The target is ZnuC from Urinicoccus, the ATP-binding protein of a zinc import system. Its binding site is formed by two helical segments and neighbouring loops, and the binder is a nanobody of 125 residues.

Target sequence: MTALSIKNLTFSYGDQDLLRDLSMEVQKGDLALLLGENGSGKSTLLKCILGLLPYQGQIKIFDREVTKNMDLSSISYVPQQGDQINLSFPINVLEYVLLGLYQSFNFFKQPSRTNKARALDILEDLGLASLASQPVQTLSGGQRQRVFIAQALVKNPRLLILDEPTVGIDSHHLASFKELLAQLRGDRDLTILMVTHDPDFKNLPDAQVYMLSRGVLSHG

Starting nanobody sequence: QVQLVESGGGSVQAGGSLRLSCAASGNTSSVKSYGWFRQGPGKEREGVASIRTGSGDAYYTDSVKGRFTISQDNAKNTIYLQMNSLKPEDTAMYFCAGELKNSLGRLRPDKYDYWGRGTQVTVSS

The predicted pose of the binder on its target:
Amino acid sequence: MTALSIKNLTFSYGDQDLLRDLSMEVQKGDLALLLGENGSGKSTLLKCILGLLPYQGQIKIFDREVTKNMDLSSISYVPQQGDQINLSFPINVLEYVLLGLYQSFNFFKQPSRTNKARALDILEDLGLASLASQPVQTLSGGQRQRVFIAQALVKNPRLLILDEPTVGIDSHHLASFKELLAQLRGDRDLTILMVTHDPDFKNLPDAQVYMLSRGVLSHG
Amino acid sequence: QVQLVESGGGSVQAGGSLRLSCAASGNTSSVKSYGWFRQGPGKEREGVASIRTGSGDAYYTDSVKGRFTISQDNAKNTIYLQMNSLKPEDTAMYFCAGELKNSLGRLRPDKYDYWGRGTQVTVSS
């Protein structure tokens, strides 16, 4: 079953052709890696996939056409860490993960007991249970990245999109991130699209690799 | 140590319903997930449904979504599988299993630590 299908995708802004006749498929349960340098069109492609840009061609997610008003409940997007780091007040790990359930959050007072149990479950699954009461800003870059992924997973998405997930993670924590990807790939109900410029991920076993250069996609 | 005993299997015509029960005993507080698995003749064991003991979140294989419901009764340490709209393809030995590990492999048999002996479900056309 296909999780993401892109056929003949073209997007231009003014006289700039930012994406040119792109096609790719990601199967349910797979890891797809989109490799490209900055300026290659990675962010533009993600915006098209999320229904944020008017494109030519066809994009389907779990056989449903991408539209501006599409239901995003089964999709989680983890932006590049710099875009997330706007935490100016102390929030602990458990509180941060609960934000992933915002639409089910009890508006009046406290998160429901069910939502708290969900957050604690995903923290345990990802080896973060001992950090639940710690402020997020005190964590290492690698620990914070695991917390951001926990927050994205707590709603139990079918598609997880990781945008430059290793930016802000030093080389000492990169092995831990690769181990996390291996854990996530064990979940047959989760499809992962990872966008990165780091060529070290090119050789991950059983990953579908796509190369994006100046708006043109090639199959790795 | 956890012990799991299944019941409720039997024969039913296509379109019918059955409810399987799994009675858990022993150190059940250590179990993080329970699952139902099945094995048809000449086939490998496959995951059907699982439930997290803490949150009650449930997961299903695609072929049973909308037809089967997993649930738990924590007071009785019992896990249920309600099977509706049964098909001949659902014919299998059904097993209850318990998971102790922090694992993301919710329907993978190799991630489960404790197993029952199974109960037969037969669906005739």

Residues are numbered sequentially along each chain, not by an antibody scheme. On the target, one helical segment runs from Thr114 to Leu126 and presents the acidic Asp121, Glu124 and Asp125. The other supplies Leu180, Gln183 and Leu184, while loops add Lys28, Asn156, Asp187, Arg188 and Asp189. All structures and binding changes described here come from a model's predictions, not from measurement.

In the starting complex, the nanobody meets the acidic helix with Lys32 of CDR1 and Arg52, Ser55 and Asp57 of CDR2. CDR3 reaches across the site with Asn102, Leu104 and Arg106. Each design below makes one substitution in the parent, the best nanobody up to that point, and is compared with it.

Substitution of glycine 105 to tyrosine, in CDR3, leaves predicted binding essentially unchanged. Glycine only grazes the target's Gly186, whereas tyrosine lies against Gln183 and Gly186 and hydrogen-bonds to the backbone of Ala182 and Gln183. The added contacts bring no net benefit, perhaps because losing the flexibility of glycine offsets them, and the parent keeps Gly105.

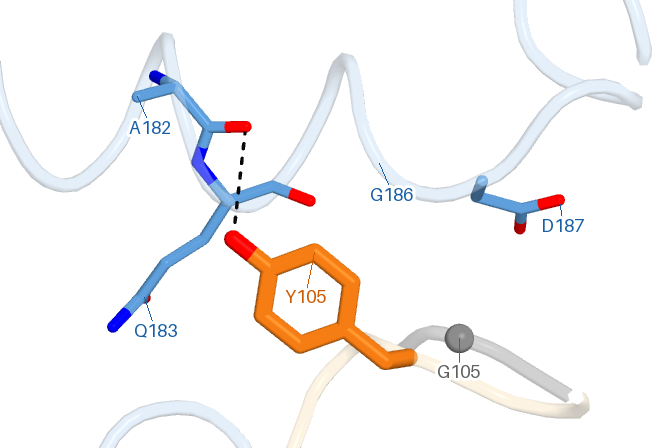
Glycine 105 to tyrosine, with the old residue in gray, the new side chain in orange and target residues Ala182, Gln183, Gly186 and Asp187 in blue. Here and below, any dashes link polar atoms that lie close in one sampled model; the text goes by what most predictions agree on, which may be fewer bonds.

Changing leucine 107 to phenylalanine, also in CDR3, is predicted to improve binding. Neither residue makes a lasting contact with the target, although the nanobody's Asn102 gains a hydrogen bond to the target's Asp121. The effect is therefore presumably indirect, with the aromatic ring perhaps altering how the loop sits. This design becomes the parent.

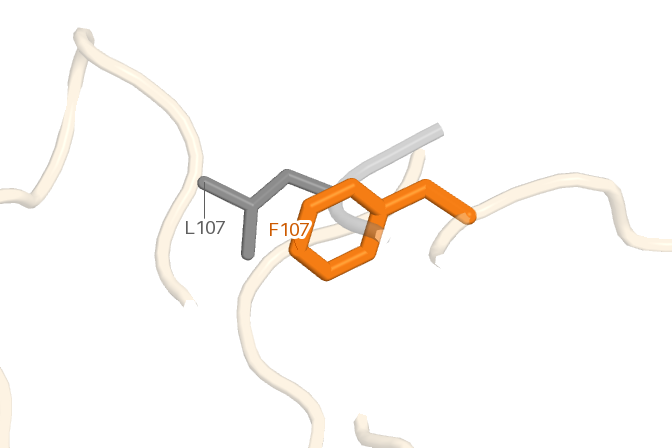
Leucine 107 to phenylalanine, with no target residue near enough to be drawn.

For aspartate 57 to tyrosine, in CDR2, the predicted effect is negative. Aspartate forms a salt bridge with the target's Arg118, while tyrosine rests against Arg118 and Thr114 but offers no complementary charge. The nanobody shifts on the target, bringing its Arg108 against Gly186, while its Lys32 loses a salt bridge to Glu124 and its Asn102 loses the bond to Asp121. The charge pair may thus help to position the whole binder, and Asp57 is retained.

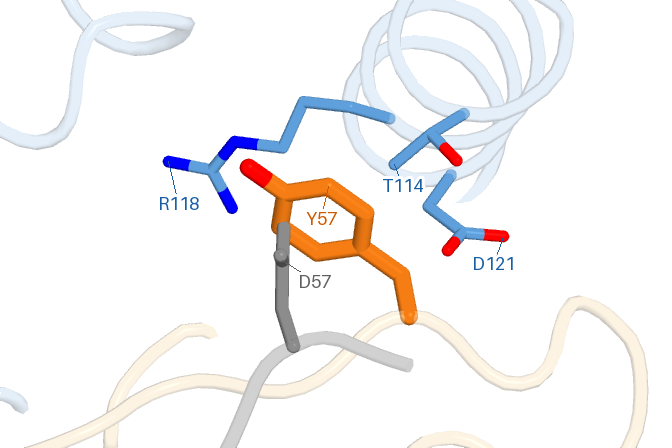
Aspartate 57 to tyrosine, beside target residues Thr114, Arg118 and Asp121.

The substitution of asparagine 102 to serine, in CDR3, is predicted to stabilize the complex. Both residues lie against the target's Glu124, but serine exchanges the hydrogen bond to Asp121 for bonds to the side chain and backbone of Asp125. Further along the loop, the nanobody's Arg106 and Phe107 gain backbone hydrogen bonds to the target's Asp187, against which Phe107 now also rests. The shorter polar side chain plausibly lets CDR3 settle closer to the site. Ser102 joins Phe107 in the parent.

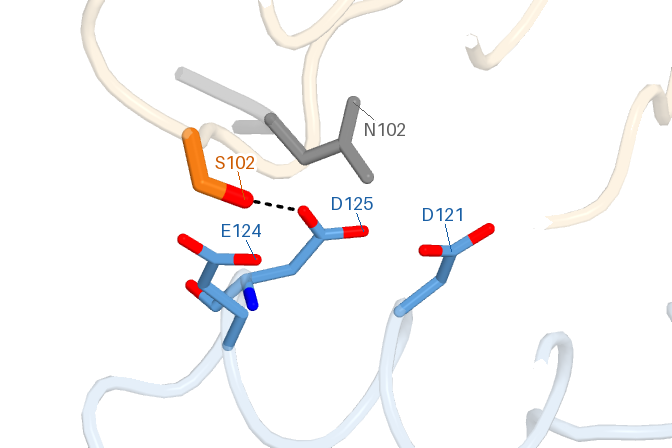
Asparagine 102 to serine, with target residues Asp121, Glu124 and Asp125.

A design carrying leucine 104 to glutamine is predicted to bind far more weakly. In the parent, this CDR3 leucine sits between the target's helices, against Asp125, Leu126, Gln183 and Leu184, and its backbone hydrogen-bonds to Arg188. The variant cannot be placed reliably on the target, so its contacts are unknown. A polar amide is probably a poor match for a surface lined with leucines, and the substitution is discarded.

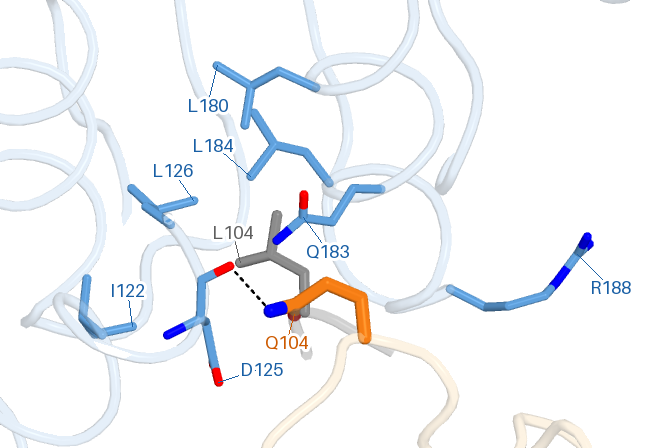
Leucine 104 to glutamine, among target residues including Asp125, Leu126, Gln183, Leu184 and Arg188.

Serine 102 to valine is predicted to impair binding severely. Valine has no hydroxyl with which to reproduce the hydrogen bonds to the target's Asp125, and no dependable model of the complex emerges. A branched, nonpolar group seems ill suited to a position so close to carboxylates, and serine stays.

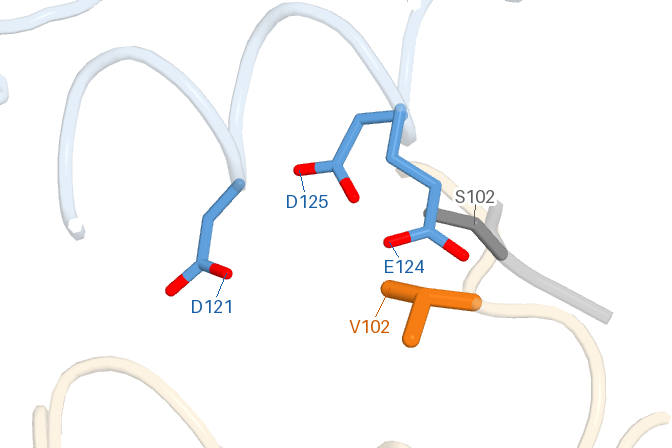
Serine 102 to valine, next to target residues Asp121, Glu124 and Asp125.

With arginine 106 to valine, in CDR3, the design is far inferior by the score. The parent's arginine hydrogen-bonds to the target's Asn156, bonds through its backbone to Asp187, and lies against Arg188 despite their like charges. The variant's binding mode is uncertain, but valine presumably lacks the reach and polarity needed to engage these loops. The parent is unchanged.

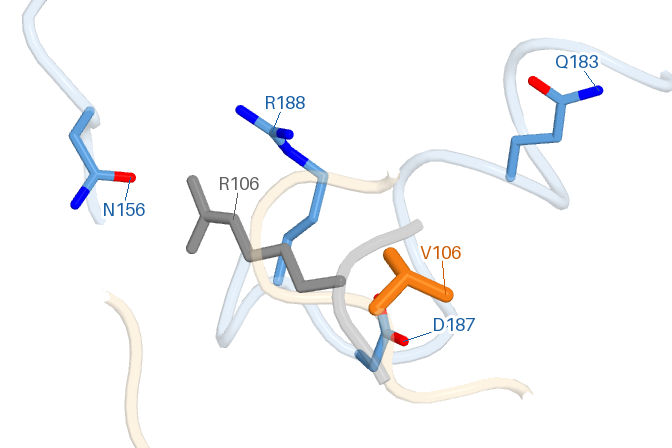
Arginine 106 to valine, superimposed on the parent's pose, with target residues Asn156, Gln183, Asp187 and Arg188.

Leucine 104 to tyrosine is predicted to destabilize the complex. The larger ring keeps contact with the target's Leu126, Gln183 and Leu184, extends to Ile122, Leu153 and Leu190, and hydrogen-bonds to Asp187. Salt bridges also appear from the nanobody's Asp62 to Arg158 and from its Arg106 to Asp187. However, its Lys65 loses a salt bridge to Asp189, its Ser102 the bond to the Asp125 backbone, and its Arg106 the backbone bond to Asp187. The ring appears to fit at the expense of the surrounding polar network, and leucine is kept.

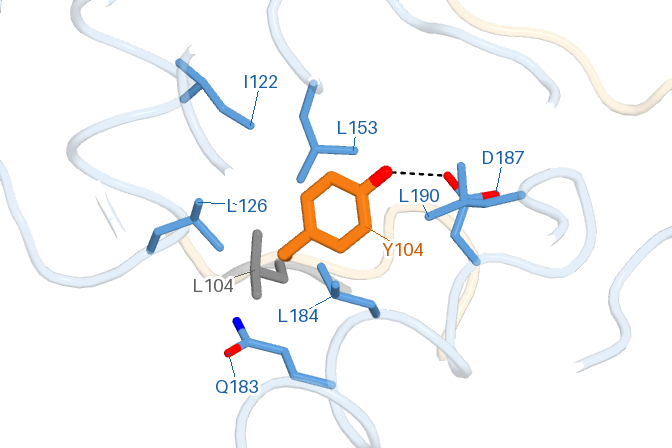
Leucine 104 to tyrosine, with target residues Ile122, Leu126, Leu153, Gln183, Leu184, Asp187 and Leu190.

The predicted effect of leucine 104 to isoleucine is strongly negative. Isoleucine still touches the target's Leu126, Gln183 and Leu184, but it loses Asp125 and rests against Arg188 without the backbone hydrogen bond. The nanobody's Arg106 and Phe107 lose their backbone bonds to Asp187, and its Lys65 loses the salt bridge to Asp189. Since the isomers are similarly hydrophobic, shape is the likely cause: branching next to the backbone may disturb the seating of the loop. Leu104 remains.

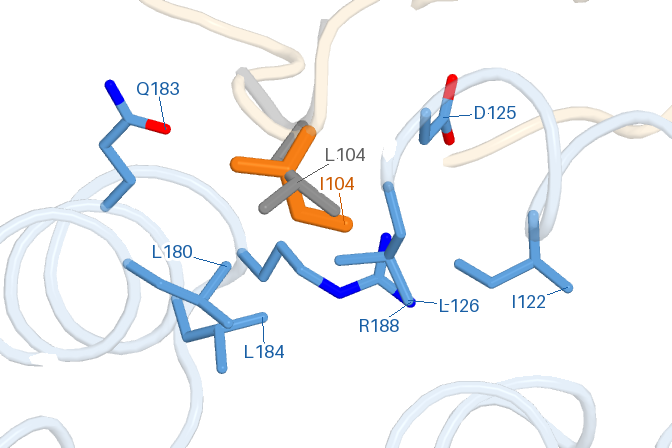
Leucine 104 to isoleucine, among target residues including Asp125, Leu126, Gln183, Leu184 and Arg188.

Changing arginine 106 to lysine is predicted to impair binding greatly. Lysine preserves the hydrogen bond to the target's Asn156 and forms a salt bridge with Asp187, but gives up the backbone bond to Asp187 and the contact with Arg188. Also lost are the links from the nanobody's Ser102 to the Asp125 backbone, from Leu104 to Arg188 and from Lys65 to Asp189. Together with the valine design, this suggests that the length and flat guanidinium group of arginine matter beyond its charge. The parent keeps Arg106.

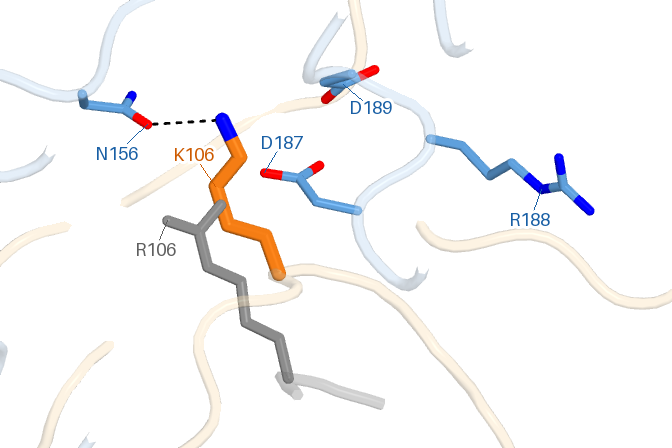
Arginine 106 to lysine, beside target residues Asn156, Asp187, Arg188 and Asp189.

Serine 102 to arginine yields a nanobody predicted to bind much more weakly. Arginine forms salt bridges with the target's Asp121, Glu124 and Asp125, replacing the hydrogen bonds of serine to Asp125. These apparently favorable contacts do not explain the result. Taken with asparagine and valine, the outcome implies that the position suits a side chain that is both small and polar, and serine is retained.

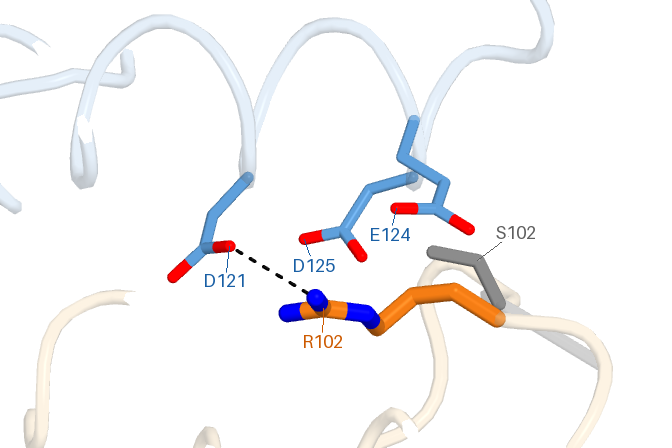
Serine 102 to arginine, with target residues Asp121, Glu124 and Asp125.

In CDR2, serine 55 to aspartate is predicted to destabilize the complex sharply. Serine fits against the target's Ala117 and Arg118 and hydrogen-bonds to Asp121 through both backbone and side chain. No trustworthy placement is obtained for the variant. A reasonable inference is that aspartate removes a hydrogen-bond donor and repels Asp121, and the substitution is not carried forward.

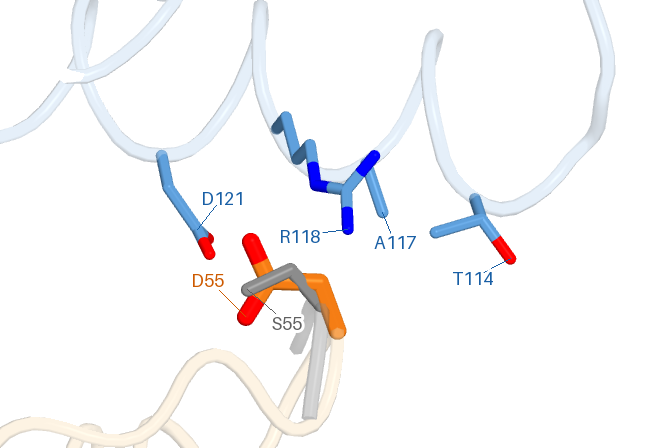
Serine 55 to aspartate, superimposed on the parent's pose, with target residues Thr114, Ala117, Arg118 and Asp121.

Glutamate 99 to glutamine, in CDR3, has a large negative predicted effect. Glutamate has no persistent contact with the target, and the variant's position on the site is unresolved, so the contacts offer no explanation. The charge may support the conformation of CDR3 from within the nanobody, although this is conjecture. Glu99 stays in the parent.

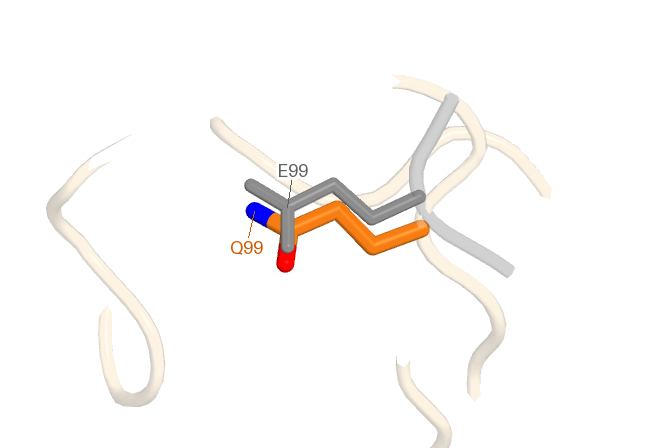
Glutamate 99 to glutamine, with no target residue close enough to be shown.

With glycine 54 to arginine, in CDR2, the nanobody is predicted to bind much more tightly. Glycine only brushes the target's Ala117 and Asp121. Arginine lies along Ala117, Leu120 and Asp121, hydrogen-bonds to the Leu120 backbone, and forms salt bridges with Asp121 and Glu124. It appears to cover unused helix surface while bringing positive charge to the acidic patch. This design becomes the parent.

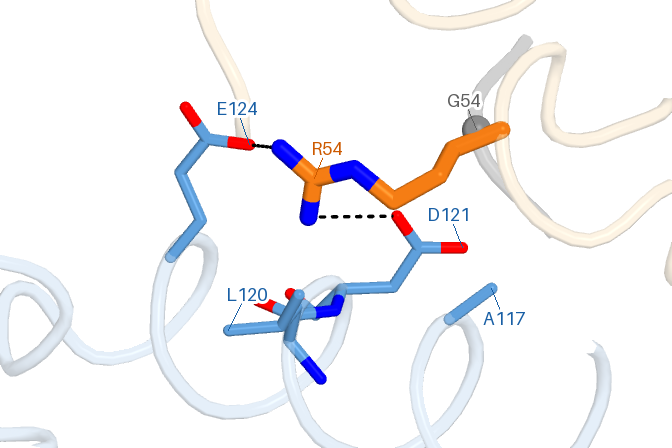
Glycine 54 to arginine, with target residues Ala117, Leu120, Asp121 and Glu124.

Arginine 54 to isoleucine gives a design far inferior to this parent by the score. Isoleucine touches only the target's Ala117, and the salt bridges and the bond to Leu120 disappear. The nanobody's Ser55 also loses its contact with Arg118 and its hydrogen bond to Asp121, and its Leu104 loses the backbone bond to Arg188. The benefit of arginine thus seems to depend on reach and charge more than on bulk, and it is kept.

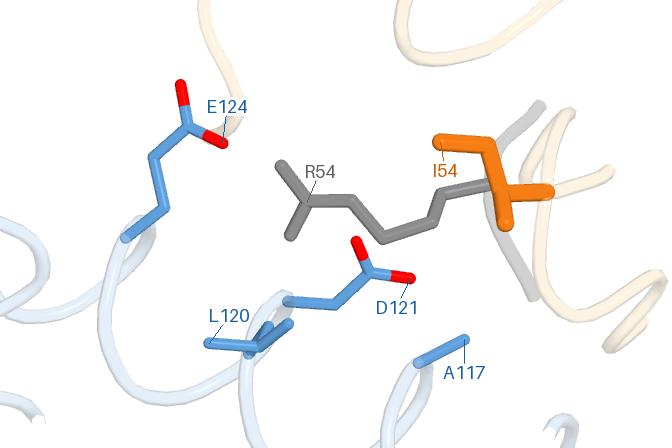
Arginine 54 to isoleucine, beside target residues Ala117, Leu120, Asp121 and Glu124.

The best design overall combines glycine 54 to arginine, asparagine 102 to serine and leucine 107 to phenylalanine. It is predicted to bind far more tightly than the starting nanobody, and its interface is modelled with confidence.

Final nanobody sequence: QVQLVESGGGSVQAGGSLRLSCAASGNTSSVKSYGWFRQGPGKEREGVASIRTRSGDAYYTDSVKGRFTISQDNAKNTIYLQMNSLKPEDTAMYFCAGELKSSLGRFRPDKYDYWGRGTQVTVSS

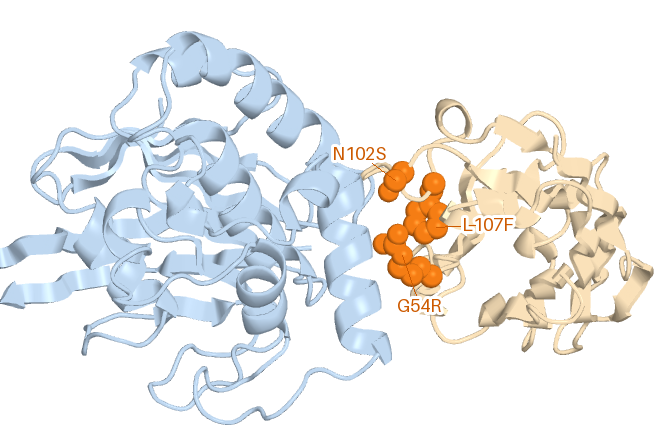
The final complex, with the target in pale blue, the nanobody in pale orange and the side chains that differ from the start as orange spheres.

Against this target, the predictions favor a binder that meets Asp121, Glu124 and Asp125 with long, positively charged side chains, here Lys32, Arg52 and Arg54. Close to the same acids, at nanobody positions 55 and 102, they favor the small hydroxyl-bearing serine, and at position 57 an aspartate to pair with the target's Arg118. Within CDR3 they prefer leucine at 104 for the hydrophobic surface between the helices and arginine at 106 for the target's loops, with Phe107 and Glu99 probably contributing through loop conformation. In the final model, salt bridges from the nanobody's Asp62, Lys65 and Arg108 to the target's Lys28, Asp189 and Asp187, respectively, complete the interface, although these positions, like 32 and 52, are not varied.

The predictions disfavor an acid at 55, a nonpolar or long side chain at 102, a polar, β-branched or larger one at 104, and loss of the charge at 54, 57 or 99. Even conservative substitutions at 104 and 106 carry a large predicted cost, and added contacts do not appear to compensate for losing the backbone hydrogen bonds that seat CDR3 on the target.